# Mutational analysis of a minibinder against a streptococcal LysR family regulator

The target was a LysR family transcriptional regulator from Streptococcus, or possibly one domain of it. Its site combined an arginine-containing loop, a helix bearing tyrosines and an aspartate, and nearby strands.

Target sequence: MLKQIKYFQSVVEENSFTKAADSHFISQSAISQQIRSLEAELGVTLLTRKNRGFELTEAGRYFYEKSLALVADFDALCQETQAIANQQAAQLSVGYLYSYEGSEIQEAIASFASQFPDVALTVKTGTHDQLYDDLRFGKIDLVINDQRRAFSTDYENLVLTDLPLYVAFAAFNPHTKEEVLAIENSLDKPLILVADSQQEETERAYYRDYIGFSGDMQFAPNATEAKMSVVANRGYLPLEFGKGASLPPTLSCRPIYKQRKPILRRMCAFWKKDNSGYYVETMAELLAKAFQQN

Starting minibinder: MKKIKEDMDFGEMREQLKEMAKEAEDDPELREIIDEILELIESGDPEYHEDISRLANALNALIDGEGDIEYVKRLLKRVRRKRR

Co-folded model of the target and the binder:
Amino acid sequence: MLKQIKYFQSVVEENSFTKAADSHFISQSAISQQIRSLEAELGVTLLTRKNRGFELTEAGRYFYEKSLALVADFDALCQETQAIANQQAAQLSVGYLYSYEGSEIQEAIASFASQFPDVALTVKTGTHDQLYDDLRFGKIDLVINDQRRAFSTDYENLVLTDLPLYVAFAAFNPHTKEEVLAIENSLDKPLILVADSQQEETERAYYRDYIGFSGDMQFAPNATEAKMSVVANRGYLPLEFGKGASLPPTLSCRPIYKQRKPILRRMCAFWKKDNSGYYVETMAELLAKAFQQN
Amino acid sequence: MKKIKEDMDFGEMREQLKEMAKEAEDDPELREIIDEILELIESGDPEYHEDISRLANALNALIDGEGDIEYVKRLLKRVRRKRR
């Protein structure tokens, strides 16, 4: 059953039976049969066929979301069991926005690593939705993310700072002659955004409906390709700038204003209340100190 | 009239509120709250994130028939002071 649940998760995450089957080194027909077997054991349908692909049922969406936490709990049990048997060091995982530029997070990470050299510290970057999902489903212990929704009582919600929103663009772009960019004015090229394919519509809607950008938006598959598109003057990349931020000489940046005020991103540290512990809380304290530098 | 869900991001909330505004053409109390939330969201200013949350909860309560209009008036008055 656990293996069949992982197959189901892969199909949902890849939005493709073929891609999920490839990642597990089995045939498409085999993964399809395993998911049907899971549905038979549950006595419910999780996926429905449509003309070109599949859809999650309401039960399938619920099962997917809850099964992520279940698999994460099982993986944690296995890791803790191995750590006891092998006397291995504790672990902490941290994620932060790919679009953040600054020294505060690096300072907190360096301080933690120097104080706890025996803790297996892993650090990754991600998009807003990747970090939100990774935290929600227990794949990461603490994330530094922008606030896009009301705070939930399921999390510790530590406000770190409000950062001005910038756009980066090619250093030869004529906008380098302006001190600020107003969101009300048309940009001559699209915003370049990063999102997983399933999350593009959510990211587009956020920039359209909350930020208020009315122009074109295009998506790069990752931050590296997004930055290269910007170097080539193909568009504008939103960034959050913290202390000591700098860009390579091929790029320039300017703050974005709305209604004659800078657009601000509220940066927070989030972790689950039921995953609070000494290392998570120590990292949160180090982050708070790093962002409090006057 | 559909209510604002707890897990909506502010962009999703804006789109829901625009639909609710169409449905509230004949209800000036509901319309005033909806318009204020829309203005706060459109400002893009994190200073108003808690105000947006409180007004959304107040709006949901009014839709359920359990709302307190004097509480809503106090919320609106406080928000307007912040914005001046």

All structures and binding effects described here were predicted computationally, and none was measured in an experiment. Positions up to 84 belong to the binder, and all higher numbers to the target. Each variant was made from and compared with the parent, the best design at that point.

## Phe10Gln/Pro46Glu

Phe10, in the binder's first helix, lay against target Arg148, Arg149 and Tyr210 and shared a backbone hydrogen bond with Arg148. Pro46, in the third helix, rested on Asp162, Leu264 and Arg266, its backbone hydrogen-bonded to Arg266. The variant scored far below the parent. No reliable pose emerged, possibly because two nonpolar rings gave way to flexible polar side chains.

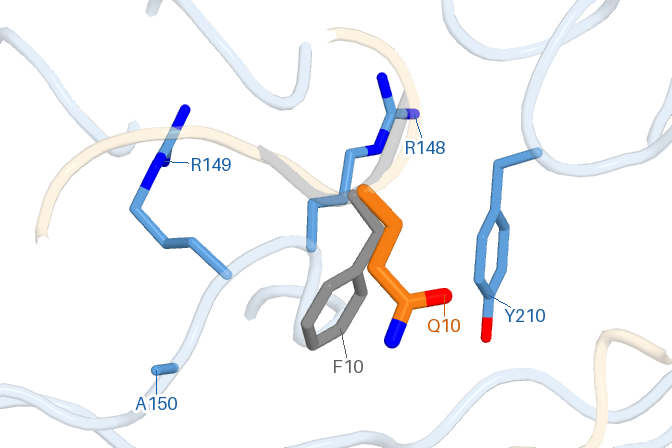
Phe10Gln laid onto the parent's pose, with the old side chain gray, the new one orange and target Arg148, Arg149, Ala150 and Tyr210 blue. Dashes in these pictures mark polar contacts in a single prediction; the text goes by what most predictions agree on, which may be fewer bonds.

## Gly44Tyr

Gly44, in a binder loop, only grazed target Tyr210 and Leu264. Tyrosine here scored far below the parent, and the binder could not be placed with confidence. The loop may have lacked room for a ring or needed glycine's backbone freedom.

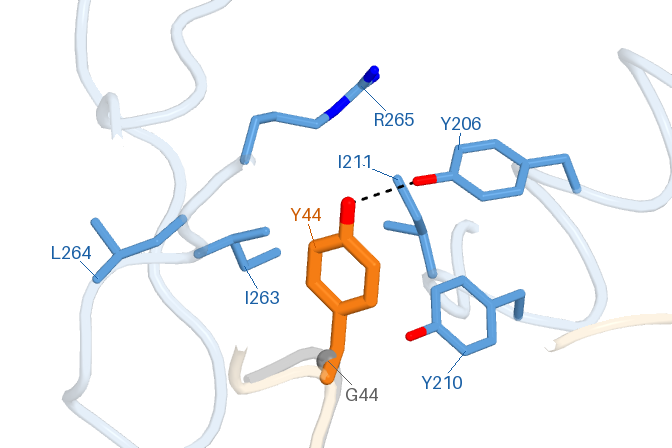
Gly44Tyr with target Tyr206, Tyr210, Ile211 and Leu264.

## Phe10Asn/Pro46Glu

Asparagine replaced the ring that met target Arg148, Arg149 and Tyr210, while glutamate replaced the proline on Asp162, Leu264 and Arg266. This pair scored far below the parent and gave no dependable pose. Lost packing was again a plausible cause, though the two mutations were not separated.

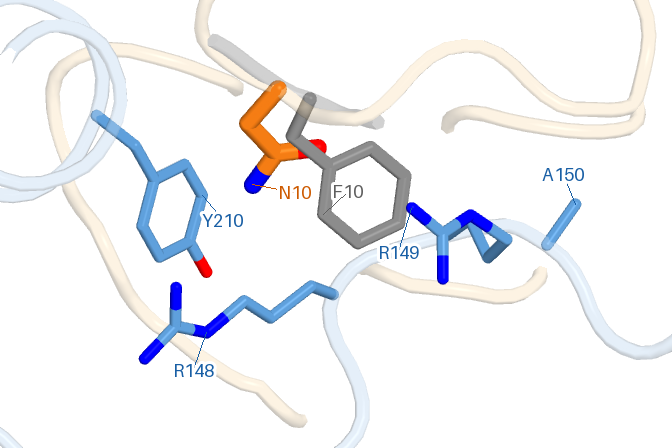
Phe10Asn laid onto the parent's pose beside target Arg148, Arg149 and Tyr210.

## Arg14His

Arg14, in the first helix, formed a salt bridge with target Asp209. With histidine in its place, the design scored far above the parent and became the new parent. His14 packed against Asp209. Elsewhere, Glu15 gained a salt bridge to Arg208 and Gly44 a backbone-to-backbone hydrogen bond with Tyr210, although Asp9 came near the like-charged Asp129. A compact ring may have let the helix seat better than a long cationic side chain did, outweighing the lost charge pair.

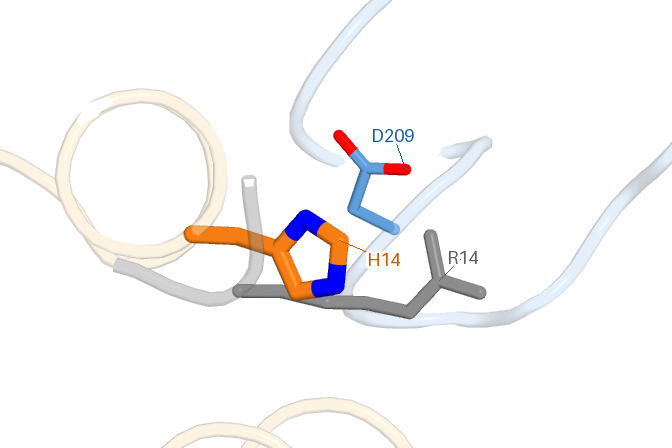
Arg14His beside target Asp209.

## Met8Asp

Met8, in the loop before the first helix, made only slight contact with target Arg148, Arg149 and Ala150. The aspartate variant scored far below the parent, with no trustworthy pose. Nearby arginines were evidently not enough to favor an acid; methionine may have helped to hold the binder's loop in shape.

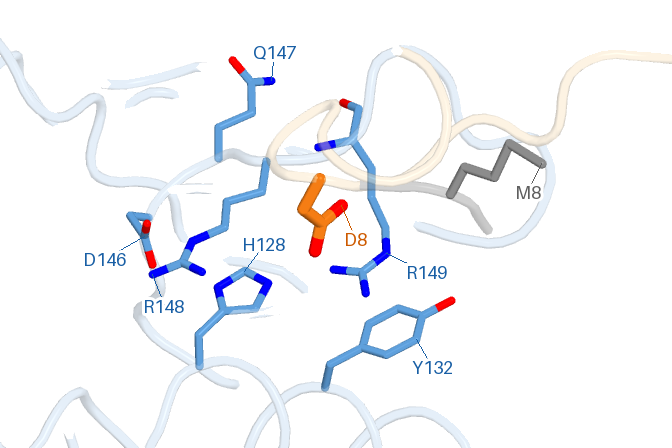
Met8Asp laid onto the parent's pose, with target Asp146, Gln147, Arg148 and Arg149.

## Glu6Arg/Gly11Leu

Loop residue Glu6 lay along target Phe151, Ser152 and Thr153, hydrogen-bonding to the side chain and backbone of Thr153. Gly11, in the first helix, brushed Ala205, Tyr206 and Asp209. Together the mutations scored far below the parent. Arg6 formed a salt bridge with Asp154 and Leu11 met Ala205 and Asp209, but the binder shifted, losing the His14 packing and the Glu15 salt bridge. The larger side chains may have made their contacts at the expense of the overall fit.

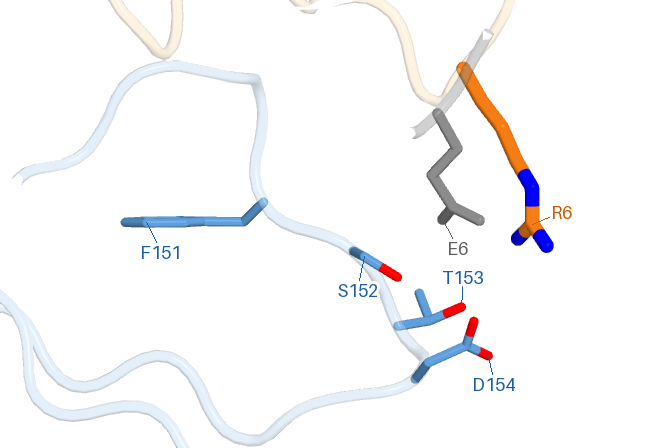
Glu6Arg with target Phe151, Ser152, Thr153 and Asp154.

## His14Lys/Asn57Trp

His14 rested on target Asp209, whereas Asn57, in the third helix, scarcely reached Phe151. The variant scored far below the parent. In an altered pose, Trp57 packed against Ala150 and hydrogen-bonded to the Phe151 backbone, but Lys14 hardly met Asp209 and Asp9 lost its packing on Arg149. This was consistent with position 14 disfavoring long cationic side chains, although the tryptophan could also have been responsible.

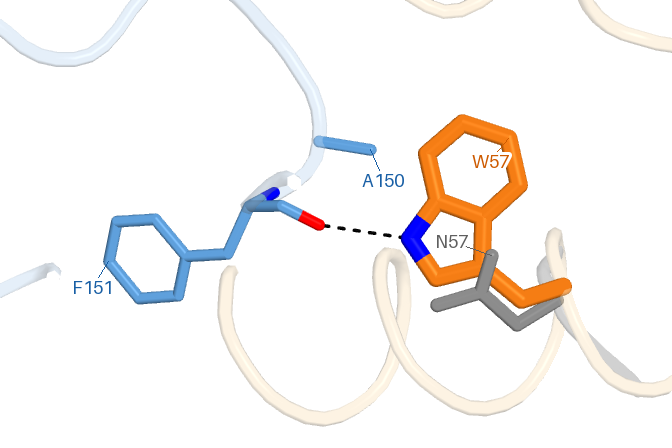
Asn57Trp near target Ala150 and Phe151, with the parent laid onto the new pose.

## Gly44Thr/Pro46Arg

Gly44 shared a backbone hydrogen bond with target Tyr210, and Pro46 sat on Leu264 and Arg266, its backbone bonded to the latter. Replacing both gave a design that scored far below the parent and had no well-defined pose. Branched threonine may have strained the loop, or Arg46 may have been repelled by Arg266.

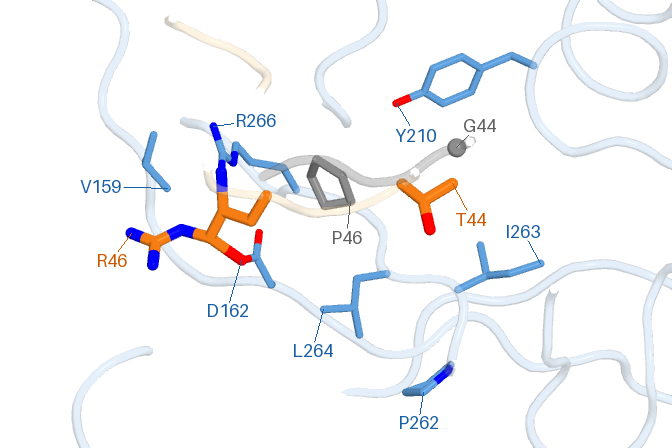
Gly44Thr/Pro46Arg with target Asp162, Tyr210, Leu264 and Arg266.

## Ile52Ala

Ile52, in the third helix, had marginal contact with target Ala150. Shortening it to alanine scored far below the parent. Ala52 made no persistent target contact, and Glu6 lost part of its hold on Ser152 and Thr153, while Glu47 gained a salt bridge to Arg266 and Glu50 hydrogen bonds to Gln147 and Phe151. These contacts did not readily explain the drop; isoleucine may have supported the binder's own core.

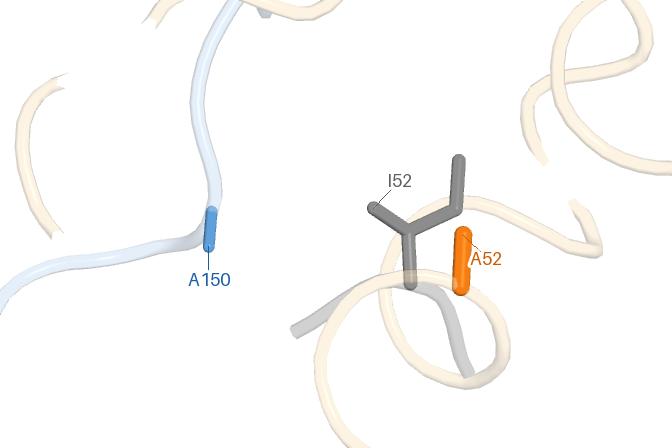
Ile52Ala beside target Ala150.

## Glu15Tyr/Asn60Asp

Glu15, in the first helix, paired with target Arg208 while lying near the like-charged Asp209. Asn60, in the third helix, skimmed Phe151. The double mutant scored far below the parent. Neither new residue engaged the target consistently, and Glu6 lost its packing on Ser152 and its bond to the Thr153 backbone. These losses may have added up, but neither mutation could be singled out.

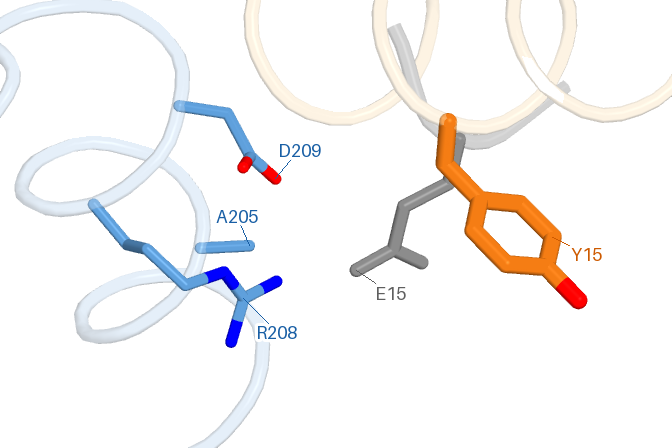
Glu15Tyr with target Ala205, Arg208 and Asp209.

## Glu6Asp/Gly11Pro

Glu6 contacted target Phe151 through Thr153, and Gly11 lay just within reach of Ala205, Tyr206 and Asp209. This variant scored above the parent, and both mutations were carried forward. Asp6 kept the Phe151 packing and a hydrogen bond to Thr153, while Pro11 settled against Ala205 and Tyr206. The like-charge approaches of Asp9 and Glu15 disappeared, as did the Glu15 salt bridge, which thus appeared dispensable. Proline is often tolerated in a helix's first turn and may have added rigid nonpolar surface, although its effect was not isolated.

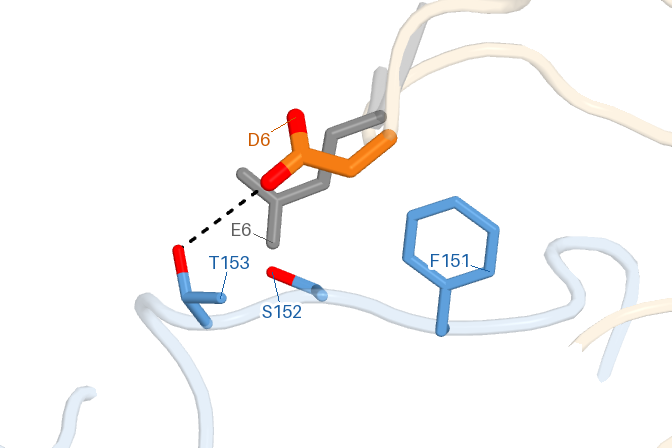
Glu6Asp near target Phe151, Ser152 and Thr153, with the parent laid onto the new pose.

## Pro11Glu/Ser43Arg

Pro11 packed against target Ala205 and Tyr206; Ser43, in the second helix, lightly touched Tyr210 and Lys258. Their replacement scored far below the parent. Glu11 retained contact with Ala205 but put its charge beside Asp209, Arg43 remained peripheral, and Gly44 lost its bond to Tyr210. Repulsion and the missing backbone bond may have outweighed a new salt bridge between Asp9 and Arg149.

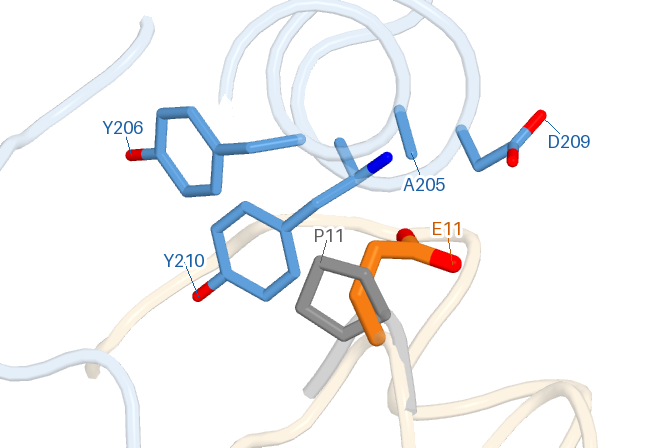
Pro11Glu with target Ala205, Tyr206, Asp209 and Tyr210.

## Phe10Trp/Ser53Thr

Phe10 lay against target Arg148, Arg149, Ala150 and Tyr210, with its backbone bonded to Arg148, and Ser53, in the third helix, rested on Ala150. The variant scored above the parent and replaced it. Trp10 and Thr53 preserved all these contacts, and Asp9 gained a salt bridge to Arg149. Larger side chains of similar chemistry probably filled the same sites more fully, though the gain could have come from either or both.

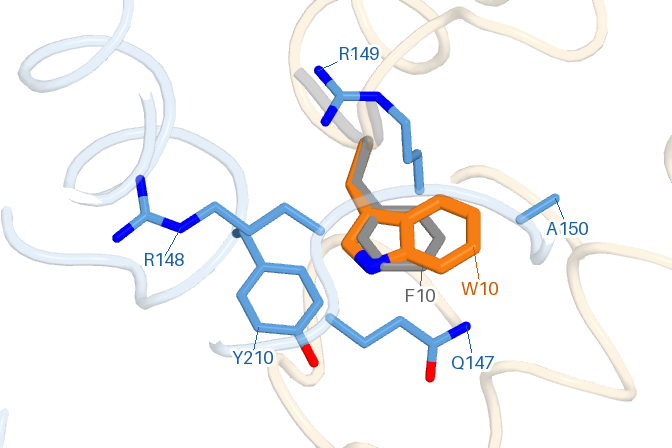
Phe10Trp among target Gln147, Arg148, Arg149, Ala150 and Tyr210.

## Met8Leu/Gly44Ser

Met8 grazed target Arg149 and Ala150, and Gly44 was bonded backbone to backbone with Tyr210. The pair scored far below the parent. Leu8 stayed at the margin, while Ser44 packed against Tyr210 and hydrogen-bonded to its backbone and to Lys258. Despite further new contacts, the Asp9 salt bridge was lost, along with the packing of His14 on Asp209 and His49 on Tyr210. Even a small side chain at position 44 may have disturbed the fit, although losing methionine could also have mattered.

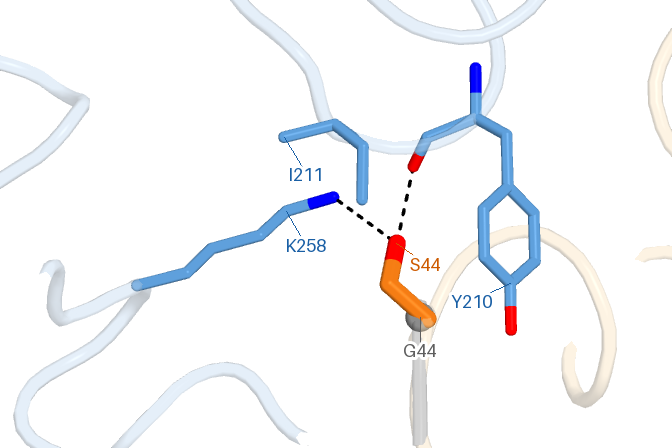
Gly44Ser near target Tyr210, Ile211 and Lys258, with the parent laid onto the new pose.

## Asp9Ala/Pro46Ser

Loop residue Asp9 lay against target Arg148 and Arg149, forming a salt bridge with the latter. Pro46 contacted Leu264 and Arg266, with a backbone hydrogen bond to Arg266. The variant scored below the parent. The binder moved, Ala9 hardly reached the arginines, and Ser46 kept only its packing on Arg266. Thinner contact at two separate patches probably accounted for the decline.

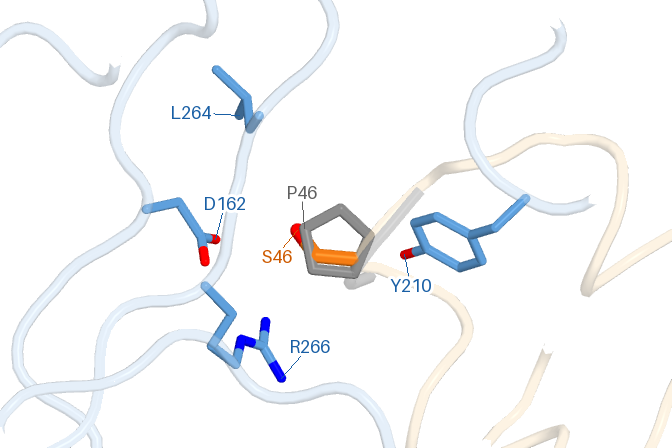
Pro46Ser with target Asp162, Tyr210, Leu264 and Arg266.

## Final design and interface preferences

The best design carried Glu6Asp/Phe10Trp/Gly11Pro/Arg14His/Ser53Thr. It scored far above the starting design, and its interface was predicted with confidence.

Final sequence: MKKIKDDMDWPEMHEQLKEMAKEAEDDPELREIIDEILELIESGDPEYHEDITRLANALNALIDGEGDIEYVKRLLKRVRRKRR

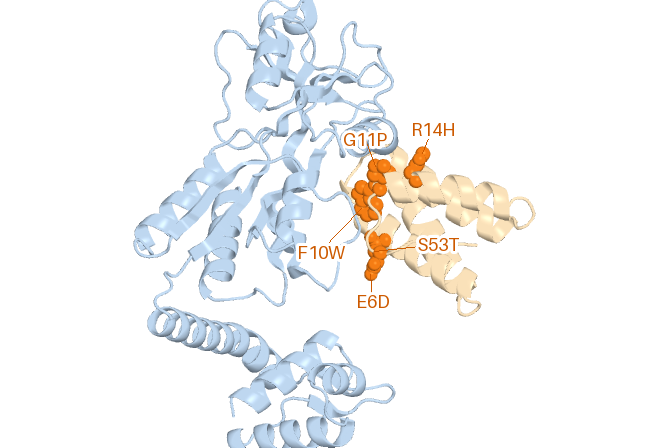
The final complex, with the target pale blue, the binder pale orange and side chains differing from the start as orange spheres.

The predictions favored a large aromatic residue at binder position 10, spanning target Arg148 to Ala150 and Tyr210, with aspartate at 9 paired to Arg149. Against the target helix they favored proline at 11, on Ala205 and Tyr206, and histidine at 14, on Asp209; only the histidine's benefit was shown by a single mutation. Glycine at 44 supplied a backbone bond to Tyr210, and proline at 46 covered Leu264 and Arg266. His49, which was never varied, hydrogen-bonded to Gln147 and Tyr210, a small residue at 53 met Ala150, and the backbones of Asp7 and Glu42 bonded to Arg149 and Lys258, respectively.

The predictions disfavored variants with polar amides at 10, leucine or glutamate at 11, long cationic side chains at 14, or any tested replacement of Gly44 or Pro46, although much of this evidence came from paired mutations. Met8 and Ile52 were best retained despite their slight target contact. New salt bridges and hydrogen bonds did not by themselves improve predicted binding, which appeared to depend more on preserving close packing and backbone bonds around target Arg148 and Tyr210.